Placing a nanobody on the mixed-charge face of a YlxP-like protein

The target is a bacterial YlxP-like protein, and the binder is a nanobody that reads one face of it. The chemical problem is variety at close quarters: basic, acidic and greasy side chains sit side by side on helices and neighbouring strands, so a binder must pair charges and bury hydrophobic surface at once. Both the structures and the effects on binding described here are a prediction model's reasonable guesses; nothing has been measured.

Target sequence: MIVSAEIDGMIHGAQSLKEKRAVLRRVQSRIQNEFNVSVSEIDHQNLWQRTKIGVVTISYDYKKAEQTIQKVLHFIDSFPGFERMDTFLERL
Starting nanobody: QVQLVESGGGLVQPGGSLRLSCAASGFTLSDYPSSWVRQAPGEGFEWVSSIFSDGFTLDGDSAKGRFTTSRDDAKNTLYLQMSNLQPEDTGVYYCATDEPYFRRREILSWGQGTQVTVSS

The two are predicted to dock like this:
């Protein structure tokens, strides 16, 4: 059972692509280390303060996969320098 | 009435330890993710740690290796065991419980905070 999330975010303090990518690298590294998911920036790669992150996970049922995504979203909401905007989930 | 009450703060010397408590009433604490956050005067909130319904914990960078978050379901109480405290750990410590969400984070309840002061 597969669940995906598309996560719009803002990196308010970034004043260059270098600064934005440093924040994203930390966010993605922590997510990959803490959770069994695949994560990538899927849009806005050339904007300094915007991003869209895709996250996908697999589990034996949709409830477990969604619980993993909930933990990822909680982490993102707790991460300094990143503000989560809209999030779209899909059961695949 | 949903309520969170923090306690256990105080004045401690550098290197010291404290255990903070957060007693919940009006809801079952283990049904939601719960967090410790802190705020120094003139600063924003800093996430310290979180615990999930299944007991999984996440730590912020400042807490890693020094602080342990736990929950006692029978007492409906969240704990933060702090060790090797330093002056930069000074601040008001809050517990917060939020709904699991997929669109936007929504804080269900906040406590009033407990002061931790670390100084010589």
């Amino acid at each position: 059972m597969i669940v995906s999330a598309e996560i719009d975010g803002m990196i308010h303090g970034a004043q260059s692509l270098k600064e934005k990518r440093a924040v994203l690298r930390r966010v993605q590294s922590r997510i990959q280390n803490e959770f069994n998911v695949s994560v990538s920036e899927i849009d806005h790669q050339n904007l300094w303060q915007r991003t869209k992150i895709g996250v996908v996970t697999i589990s034996y049922d949709y409830k477990k996969a969604e619980q993993t995504i909930q933990k990822v979203l909680h982490f993102i909401d707790s991460f300094p320098g990143f503000e989560r905007m809209d999030t779209f989930l899909e059961r695949l | 009435q949903v309520q969170l009450v923090e306690s256990g703060g105080g004045l401690v010397q550098p290197g010291g330890s404290l255990r903070l408590s957060c007693a919940a009433s009006g809801f079952t604490l283990s049904d939601y993710p719960s967090s410790w956050v802190r705020q120094a005067p003139g600063e924003g909130f800093e996430w310290v740690s979180s615990i999930f319904s299944d007991g999984f914990t996440l730590d912020g960078d400042s807490a890693k290796g020094r602080f342990t978050t736990s929950r006692d379901d029978a007492k409906n109480t969240l704990y933060l065991q702090m060790s090797n405290l330093q002056p930069e750990d000074t601040g008001v410590y809050y517990c917060a419980t939020d709904e699991p969400y997929f669109r936007r984070r929504e804080i269900l309840s906040w406590g009033q905070g407990t002061q931790v002061t670390v100084s010589s």

In the starting model, CDR2 does much of the work. The binder's Asp54 forms a salt bridge with the target's Lys71, and Asp61, in the framework, does the same with Arg26 and Arg30. Phe52, Phe56 and Leu58 cover the target's Phe35, Phe75 and the carbon chains around them. Ser35 and Ser50 hydrogen-bond to the target's His74. CDR3 reaches the other edge, where Tyr101 meets Asp77 and Phe102 lies among Glu66, Gln70, Leu73 and Leu89. This design is the first parent.

Once valine stands in place of Asp54 and arginine in place of Tyr101, the interaction with the target is predicted to be badly undermined. The parent's Asp54 pairs with the target's Lys71, while Tyr101 hydrogen-bonds to Asp77 and rests against Arg84. The mutant's own placement is too uncertain to read. Valine has no charge to offer Lys71, a likely part of the trouble, though the two substitutions are not separated. The parent stays.

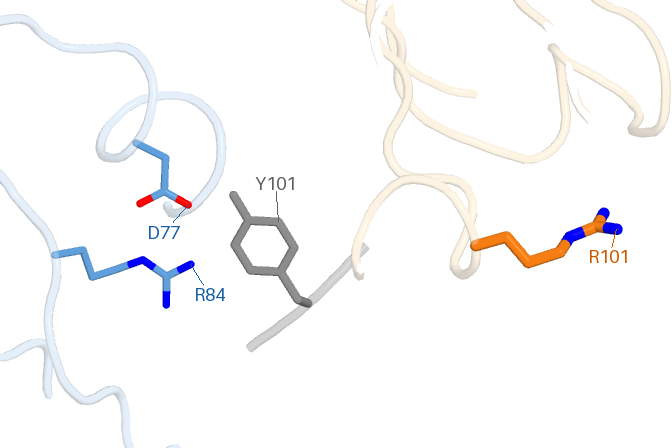
Arginine in place of Tyr101 (orange; old side chain gray), laid onto the parent's pose near the target's Asp77 and Arg84 (blue). Here and below, any dashes link polar atoms that lie close in one sampled model; some don't hold up in repeat predictions, and the text doesn't count them.

If the binder takes on arginine in place of Asp54 and glycine in place of Asp59, its engagement with the target will likely be severely impaired. Both positions are in CDR2; Asp59 contributes a backbone hydrogen bond to the target's Arg30. Again the model settles on no clear pose. Arginine at 54 would put positive charge beside Lys71, which plausibly repels it; the share due to glycine is unknown. The parent is unchanged.

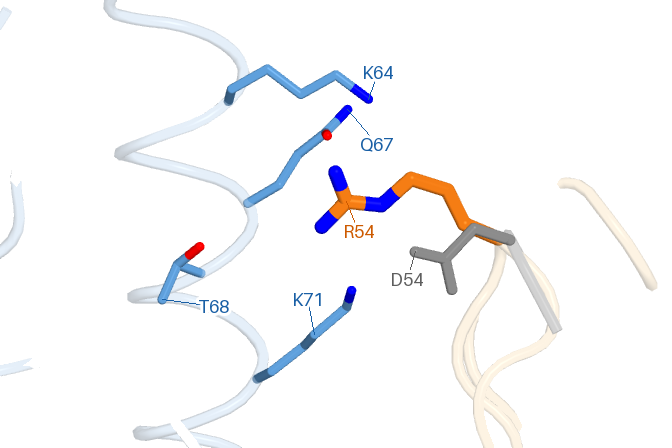
Arginine in place of Asp54, laid onto the parent's pose, with the target's Lys64, Gln67, Thr68 and Lys71.

Were the binder to take on aspartate in place of Ser50 and glutamine in place of Asp59, the expected result would be a loss of binding. Ser50, in CDR2, is a small residue that touches and hydrogen-bonds to the target's His74, and Asp59 again supplies its backbone bond to Arg30. The mutant's contacts cannot be read with confidence, and the parent's do not explain the loss. The parent is kept.

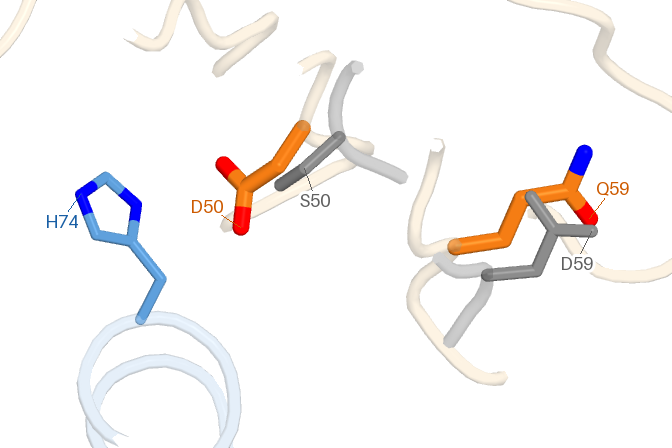
Aspartate in place of Ser50 and glutamine in place of Asp59, with the target's His74.

Once alanine replaces Pro33 and aspartate replaces Arg103, the interaction with the target is predicted to be strengthened. Position 33, in CDR1, only grazes the target's His74 before and after. Position 103, in CDR3, keeps its backbone hydrogen bond to Arg84. What changes there is the side chain's charge, and an acid probably sits more comfortably than a base near Arg84. The pair is not split, so alanine may also matter. This mutant becomes the parent.

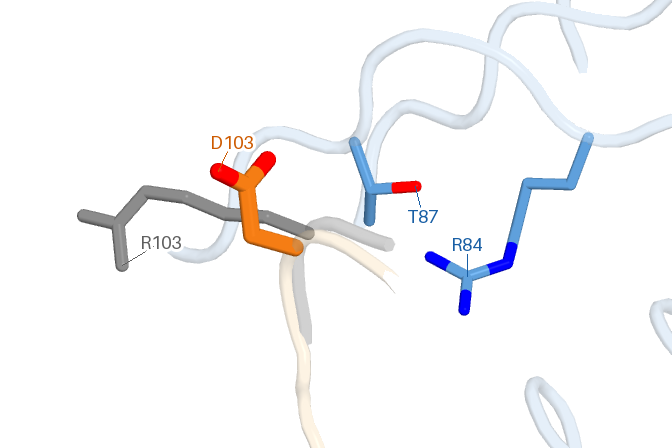
Aspartate in place of Arg103, with the target's Arg84 and Thr87.

If the binder takes on alanine in place of Ser35 and tyrosine in place of Phe102, its engagement with the target will likely be severely impaired. The whole pose shifts. Ala35 loses the hydrogen bond to the target's His74 and grazes Pro80 instead; Tyr102 leaves the greasy contacts that Phe102 has with Ile69, Leu73 and Leu89; and the backbone bond from Asp103 to Arg84 disappears. Alanine cannot replace serine's hydrogen bond, which may contribute, but the two substitutions are entangled. The parent stands.

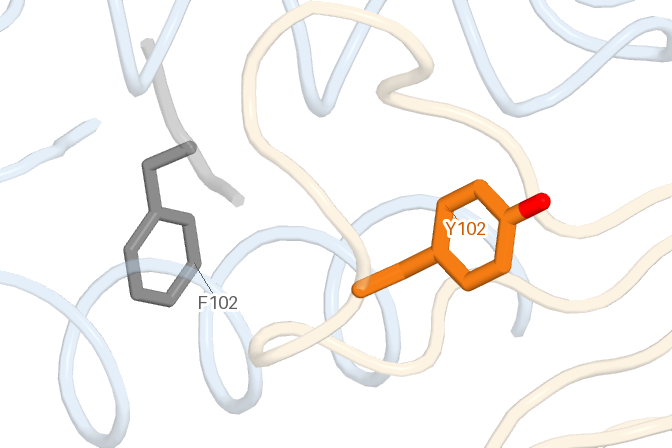
Tyrosine in place of Phe102, with the old binder laid onto the new pose; no target residue lies close enough to be drawn.

Were the binder to take on leucine in place of Pro100 and serine in place of Asp103, the predicted result would be a loss of binding. Leu100 actually gains packing on the target's Gln70, Leu73 and His74, whereas Ser103 makes no steady contact and the backbone bond to Arg84 goes. Ser35 and Ser50 also loosen their hold on His74. Serine lacks aspartate's charge near Arg84, a possible reason for the result. The parent stays as it is.

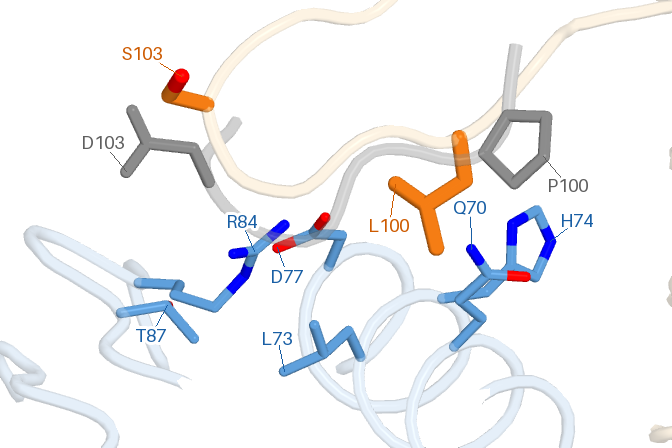
Leucine in place of Pro100 and serine in place of Asp103, with the target's Gln70, Leu73, His74, Asp77, Arg84 and Thr87.

Once histidine replaces Ser50 and valine replaces Leu58, the interaction with the target is predicted to be badly undermined. Ser50 bonds to the target's His74, and Leu58 fills the space between Glu34, Phe35 and Phe75. No dependable pose emerges for the mutant. Valine is shorter than leucine and probably covers those phenylalanines less well, but histidine's bulk could be equally at fault. The parent is retained.

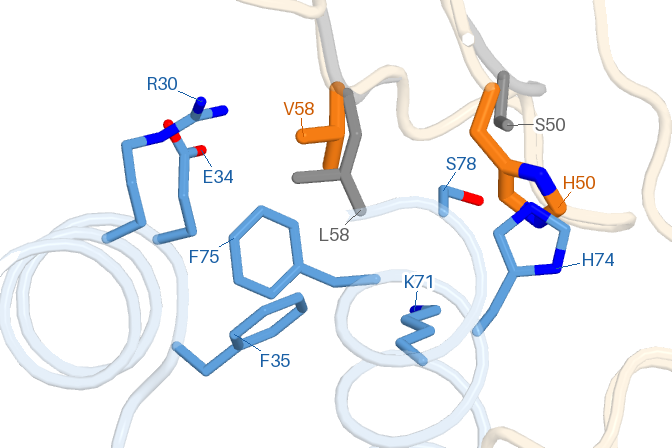
Histidine in place of Ser50 and valine in place of Leu58, laid onto the parent's pose, with the target's Arg30, Glu34, Phe35, Lys71, His74, Phe75 and Ser78.

If the binder takes on lysine in place of Phe56 and valine in place of Leu58, its engagement with the target will likely be severely impaired. Phe56 lies against the target's Phe35 and Lys71, next to the patch that Leu58 covers. The new arrangement is not resolved. Lysine would bring a second positive charge up to Lys71 and give up an aromatic surface, an unpromising exchange, though valine is present here too. The parent does not change.

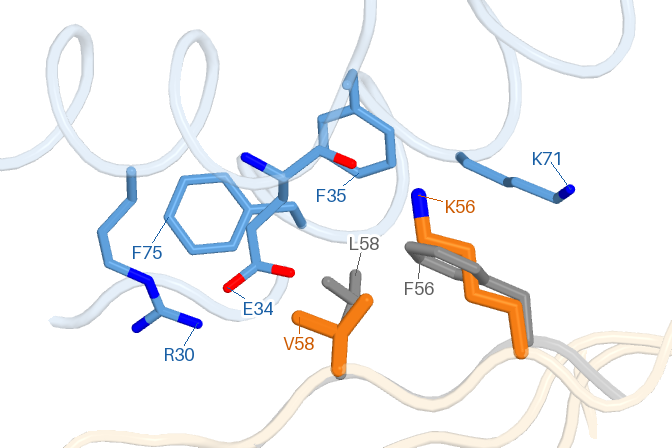
Lysine in place of Phe56 and valine in place of Leu58, laid onto the parent's pose, with the target's Arg30, Glu34, Phe35, Lys71 and Phe75.

Were the binder to take on tyrosine in place of Asp98 and proline in place of Phe102, the predicted result would be an improvement in binding. Both lie in CDR3. Asp98 only grazes the target's His74, while Tyr98 packs on it. Pro102 gives up all of Phe102's contacts, yet the side chain of Arg105 gains a hydrogen bond to the backbone of Asp77. Tyrosine's aromatic ring probably suits His74; whether proline helps or is merely tolerated is open. Both substitutions are carried forward in the new parent.

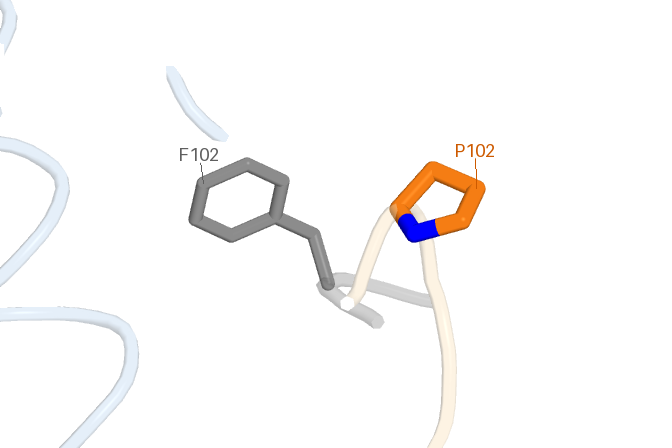
Proline in place of Phe102, with the old binder laid onto the new pose; no target residue lies close enough to be drawn.

Once phenylalanine replaces Tyr101 and tyrosine replaces Asp103, the interaction with the target is predicted to be badly undermined. In the parent, Tyr101 packs on the target's Gln70 and Leu73 and hydrogen-bonds to Asp77, while Asp103 holds Arg84 through its backbone. The mutant's contacts are not reliably placed. Phenylalanine has no hydroxyl with which to keep the bond to Asp77, one plausible cost alongside the loss of the acid at 103. The parent remains.

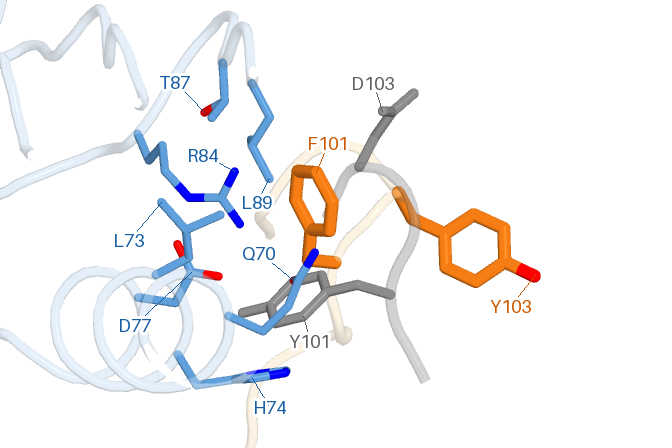
Phenylalanine in place of Tyr101 and tyrosine in place of Asp103, with the target's Gln70, Leu73, His74, Asp77, Arg84, Thr87 and Leu89.

If the binder takes on threonine in place of Arg105 and isoleucine in place of Leu108, its engagement with the target will likely be impaired. Arg105 packs on the target's Asp77 and hydrogen-bonds to its backbone and to Ser78; Thr105 keeps only a hydrogen bond to Asp77. Position 108 has no steady contact either way. Threonine is shorter and uncharged, so it probably serves this acidic spot less well. The binder's Lys64 also drifts towards the target's Arg30, a like charge. The parent is kept.

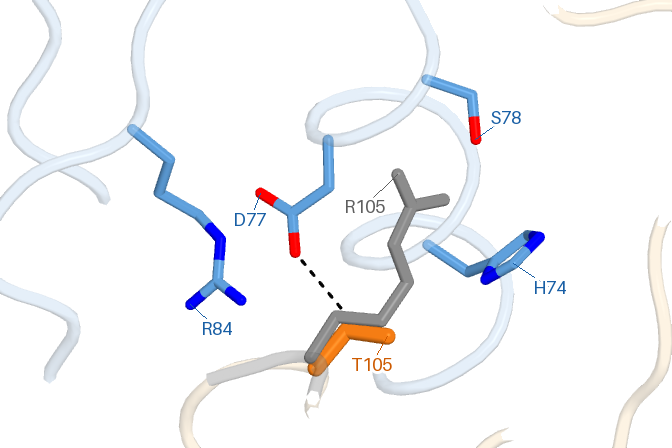
Threonine in place of Arg105, with the target's His74, Asp77, Ser78 and Arg84.

Were the binder to take on leucine in place of Pro100 and glutamine in place of Pro102, the expected result would be an improvement in binding. Neither proline holds the target steadily. Leu100 packs on His74, Gln102 packs on Leu89, and Arg105 adds a hydrogen bond to His74, while Ser50 gives up its packing there. The larger side chains probably fill space that the prolines leave open, though their shares are not separated. This mutant is the new parent.

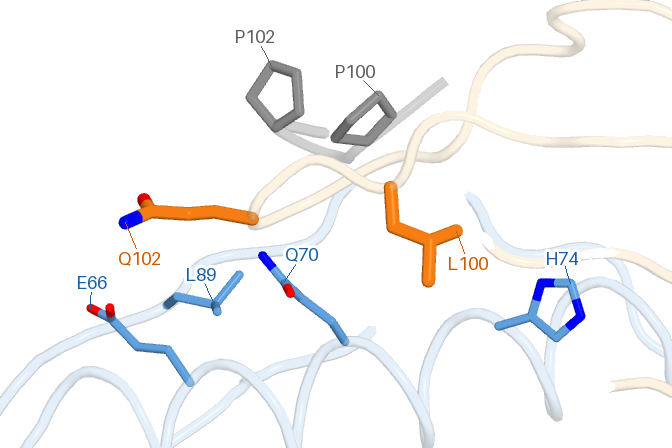
Leucine in place of Pro100 and glutamine in place of Pro102, with the target's Glu66, Gln70, His74 and Leu89.

Once glutamate replaces Asp54 and tyrosine replaces Arg104, the interaction with the target is predicted to be badly undermined. Asp54 has its salt bridge with the target's Lys71; Arg104 merely brushes Arg84. Glutamate keeps the charge but is longer, so it may not fit the same space. With no trustworthy pose, and tyrosine changed alongside it, that remains a guess. The parent holds.

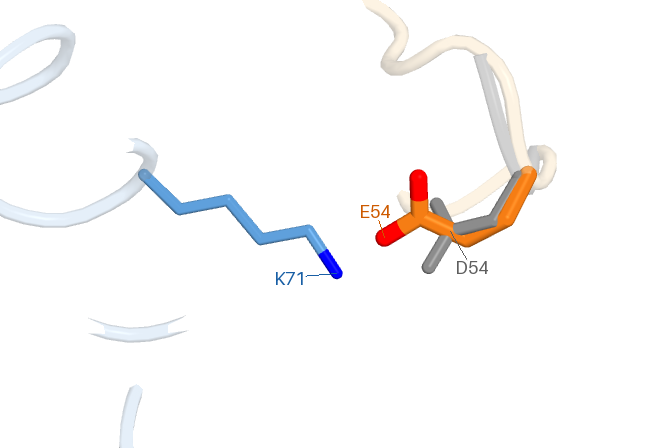
Glutamate in place of Asp54, laid onto the parent's pose, with the target's Lys71.

If the binder takes on histidine in place of Leu100 and glutamine in place of Asp103, its engagement with the target will likely be severely impaired. His100 loses leucine's packing on the target's His74. Gln103 keeps the backbone bond to Arg84, and its side chain even adds one to the backbone of Thr87; Ser50 packs on His74 again. The count of bonds therefore does not explain the drop, but glutamine does lack aspartate's negative charge beside Arg84. The parent is unchanged.

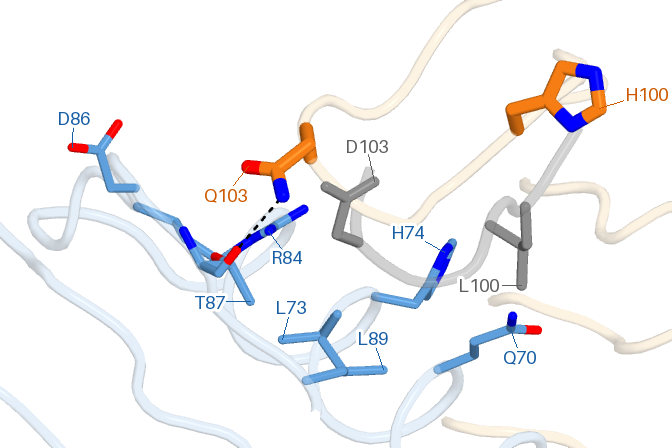
Histidine in place of Leu100 and glutamine in place of Asp103, with the target's Gln70, Leu73, His74, Arg84, Asp86, Thr87 and Leu89.

Were the binder to take on glutamate in place of Phe52 and aspartate in place of Arg105, the predicted result would be a severe loss of binding. Phe52 packs on the target's Lys71 and His74, and Arg105 bonds to His74, Ser78 and the backbone of Asp77. The mutant's pose is unclear. Aspartate at 105 would set an acid against Asp77, a likely repulsion, but the loss of Phe52 cannot be discounted. The parent stays.

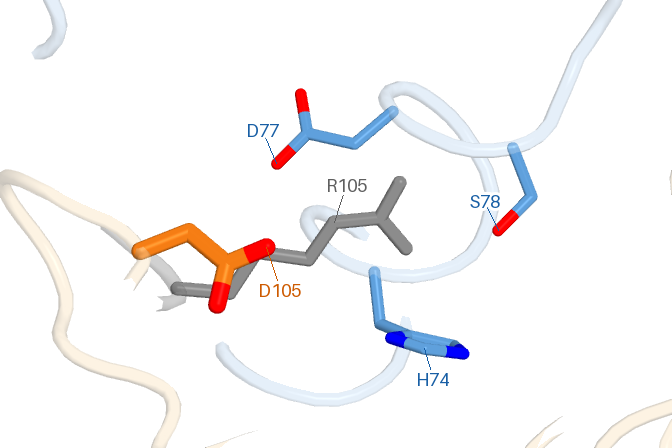
Aspartate in place of Arg105, laid onto the parent's pose, with the target's His74, Asp77 and Ser78.

Once glutamate replaces Tyr98 and phenylalanine replaces Gln102, the interaction with the target is predicted to be badly undermined. Glu98 swaps packing on the target's His74 for a hydrogen bond. Phe102 regains Glu66, Gln70, Leu73 and Leu89, along with a backbone bond to Arg84. Meanwhile Ser35 loses its bond to His74, Asp103 its backbone bond to Arg84, and Arg105 its packing on His74. Phenylalanine's bulk may disturb these neighbours, though glutamate could share the blame. The parent is not replaced.

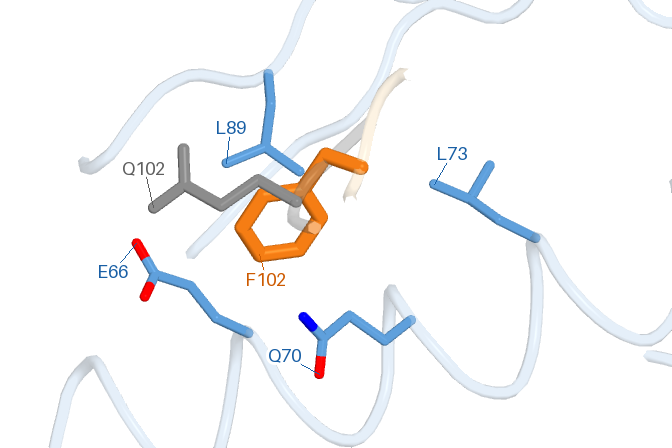
Phenylalanine in place of Gln102, with the target's Glu66, Gln70, Leu73 and Leu89.

The best design overall is therefore the parent that carries Ala33, Tyr98, Leu100, Gln102 and Asp103. It is predicted to bind far better than the starting nanobody, with moderate confidence in its modelled interface.

Final nanobody: QVQLVESGGGLVQPGGSLRLSCAASGFTLSDYASSWVRQAPGEGFEWVSSIFSDGFTLDGDSAKGRFTTSRDDAKNTLYLQMSNLQPEDTGVYYCATYELYQDRREILSWGQGTQVTVSS

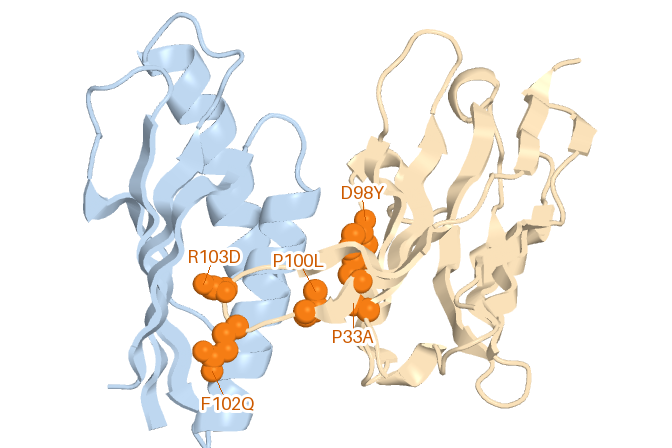
The whole final complex, with the target in pale blue, the binder in pale orange, and the side chains that differ from the start as orange spheres.

The predictions favor a binder that meets this target's basic helix with acids and its greasy patch with well-fitted hydrophobic groups. In CDR2, that means keeping Asp54 opposite Lys71: valine, arginine and even glutamate all appear in weaker mutants, always with a second substitution. Asp61, facing Arg26 and Arg30, is untested but looks worth keeping. Phe52, Phe56 and Leu58 are best left as large hydrophobic residues, and Ser35 and Ser50 as small polar ones near His74. Asp59 also seems best left alone, although its contact runs through the backbone.

In CDR3, the predictions favor an aromatic residue at 98 and leucine at 100, both against His74, although leucine also appears in one weaker pair. Position 102 does not need a large aromatic group; glutamine serves in the best design. Aspartate suits 103 near Arg84, where serine, tyrosine and glutamine all accompany losses. Arginine suits 105 beside Asp77, and tyrosine at 101 is safer kept. Above all, avoid adding positive charge near Lys71 or negative charge near Asp77. Since every mutant pairs two substitutions, testing them singly is the natural next step.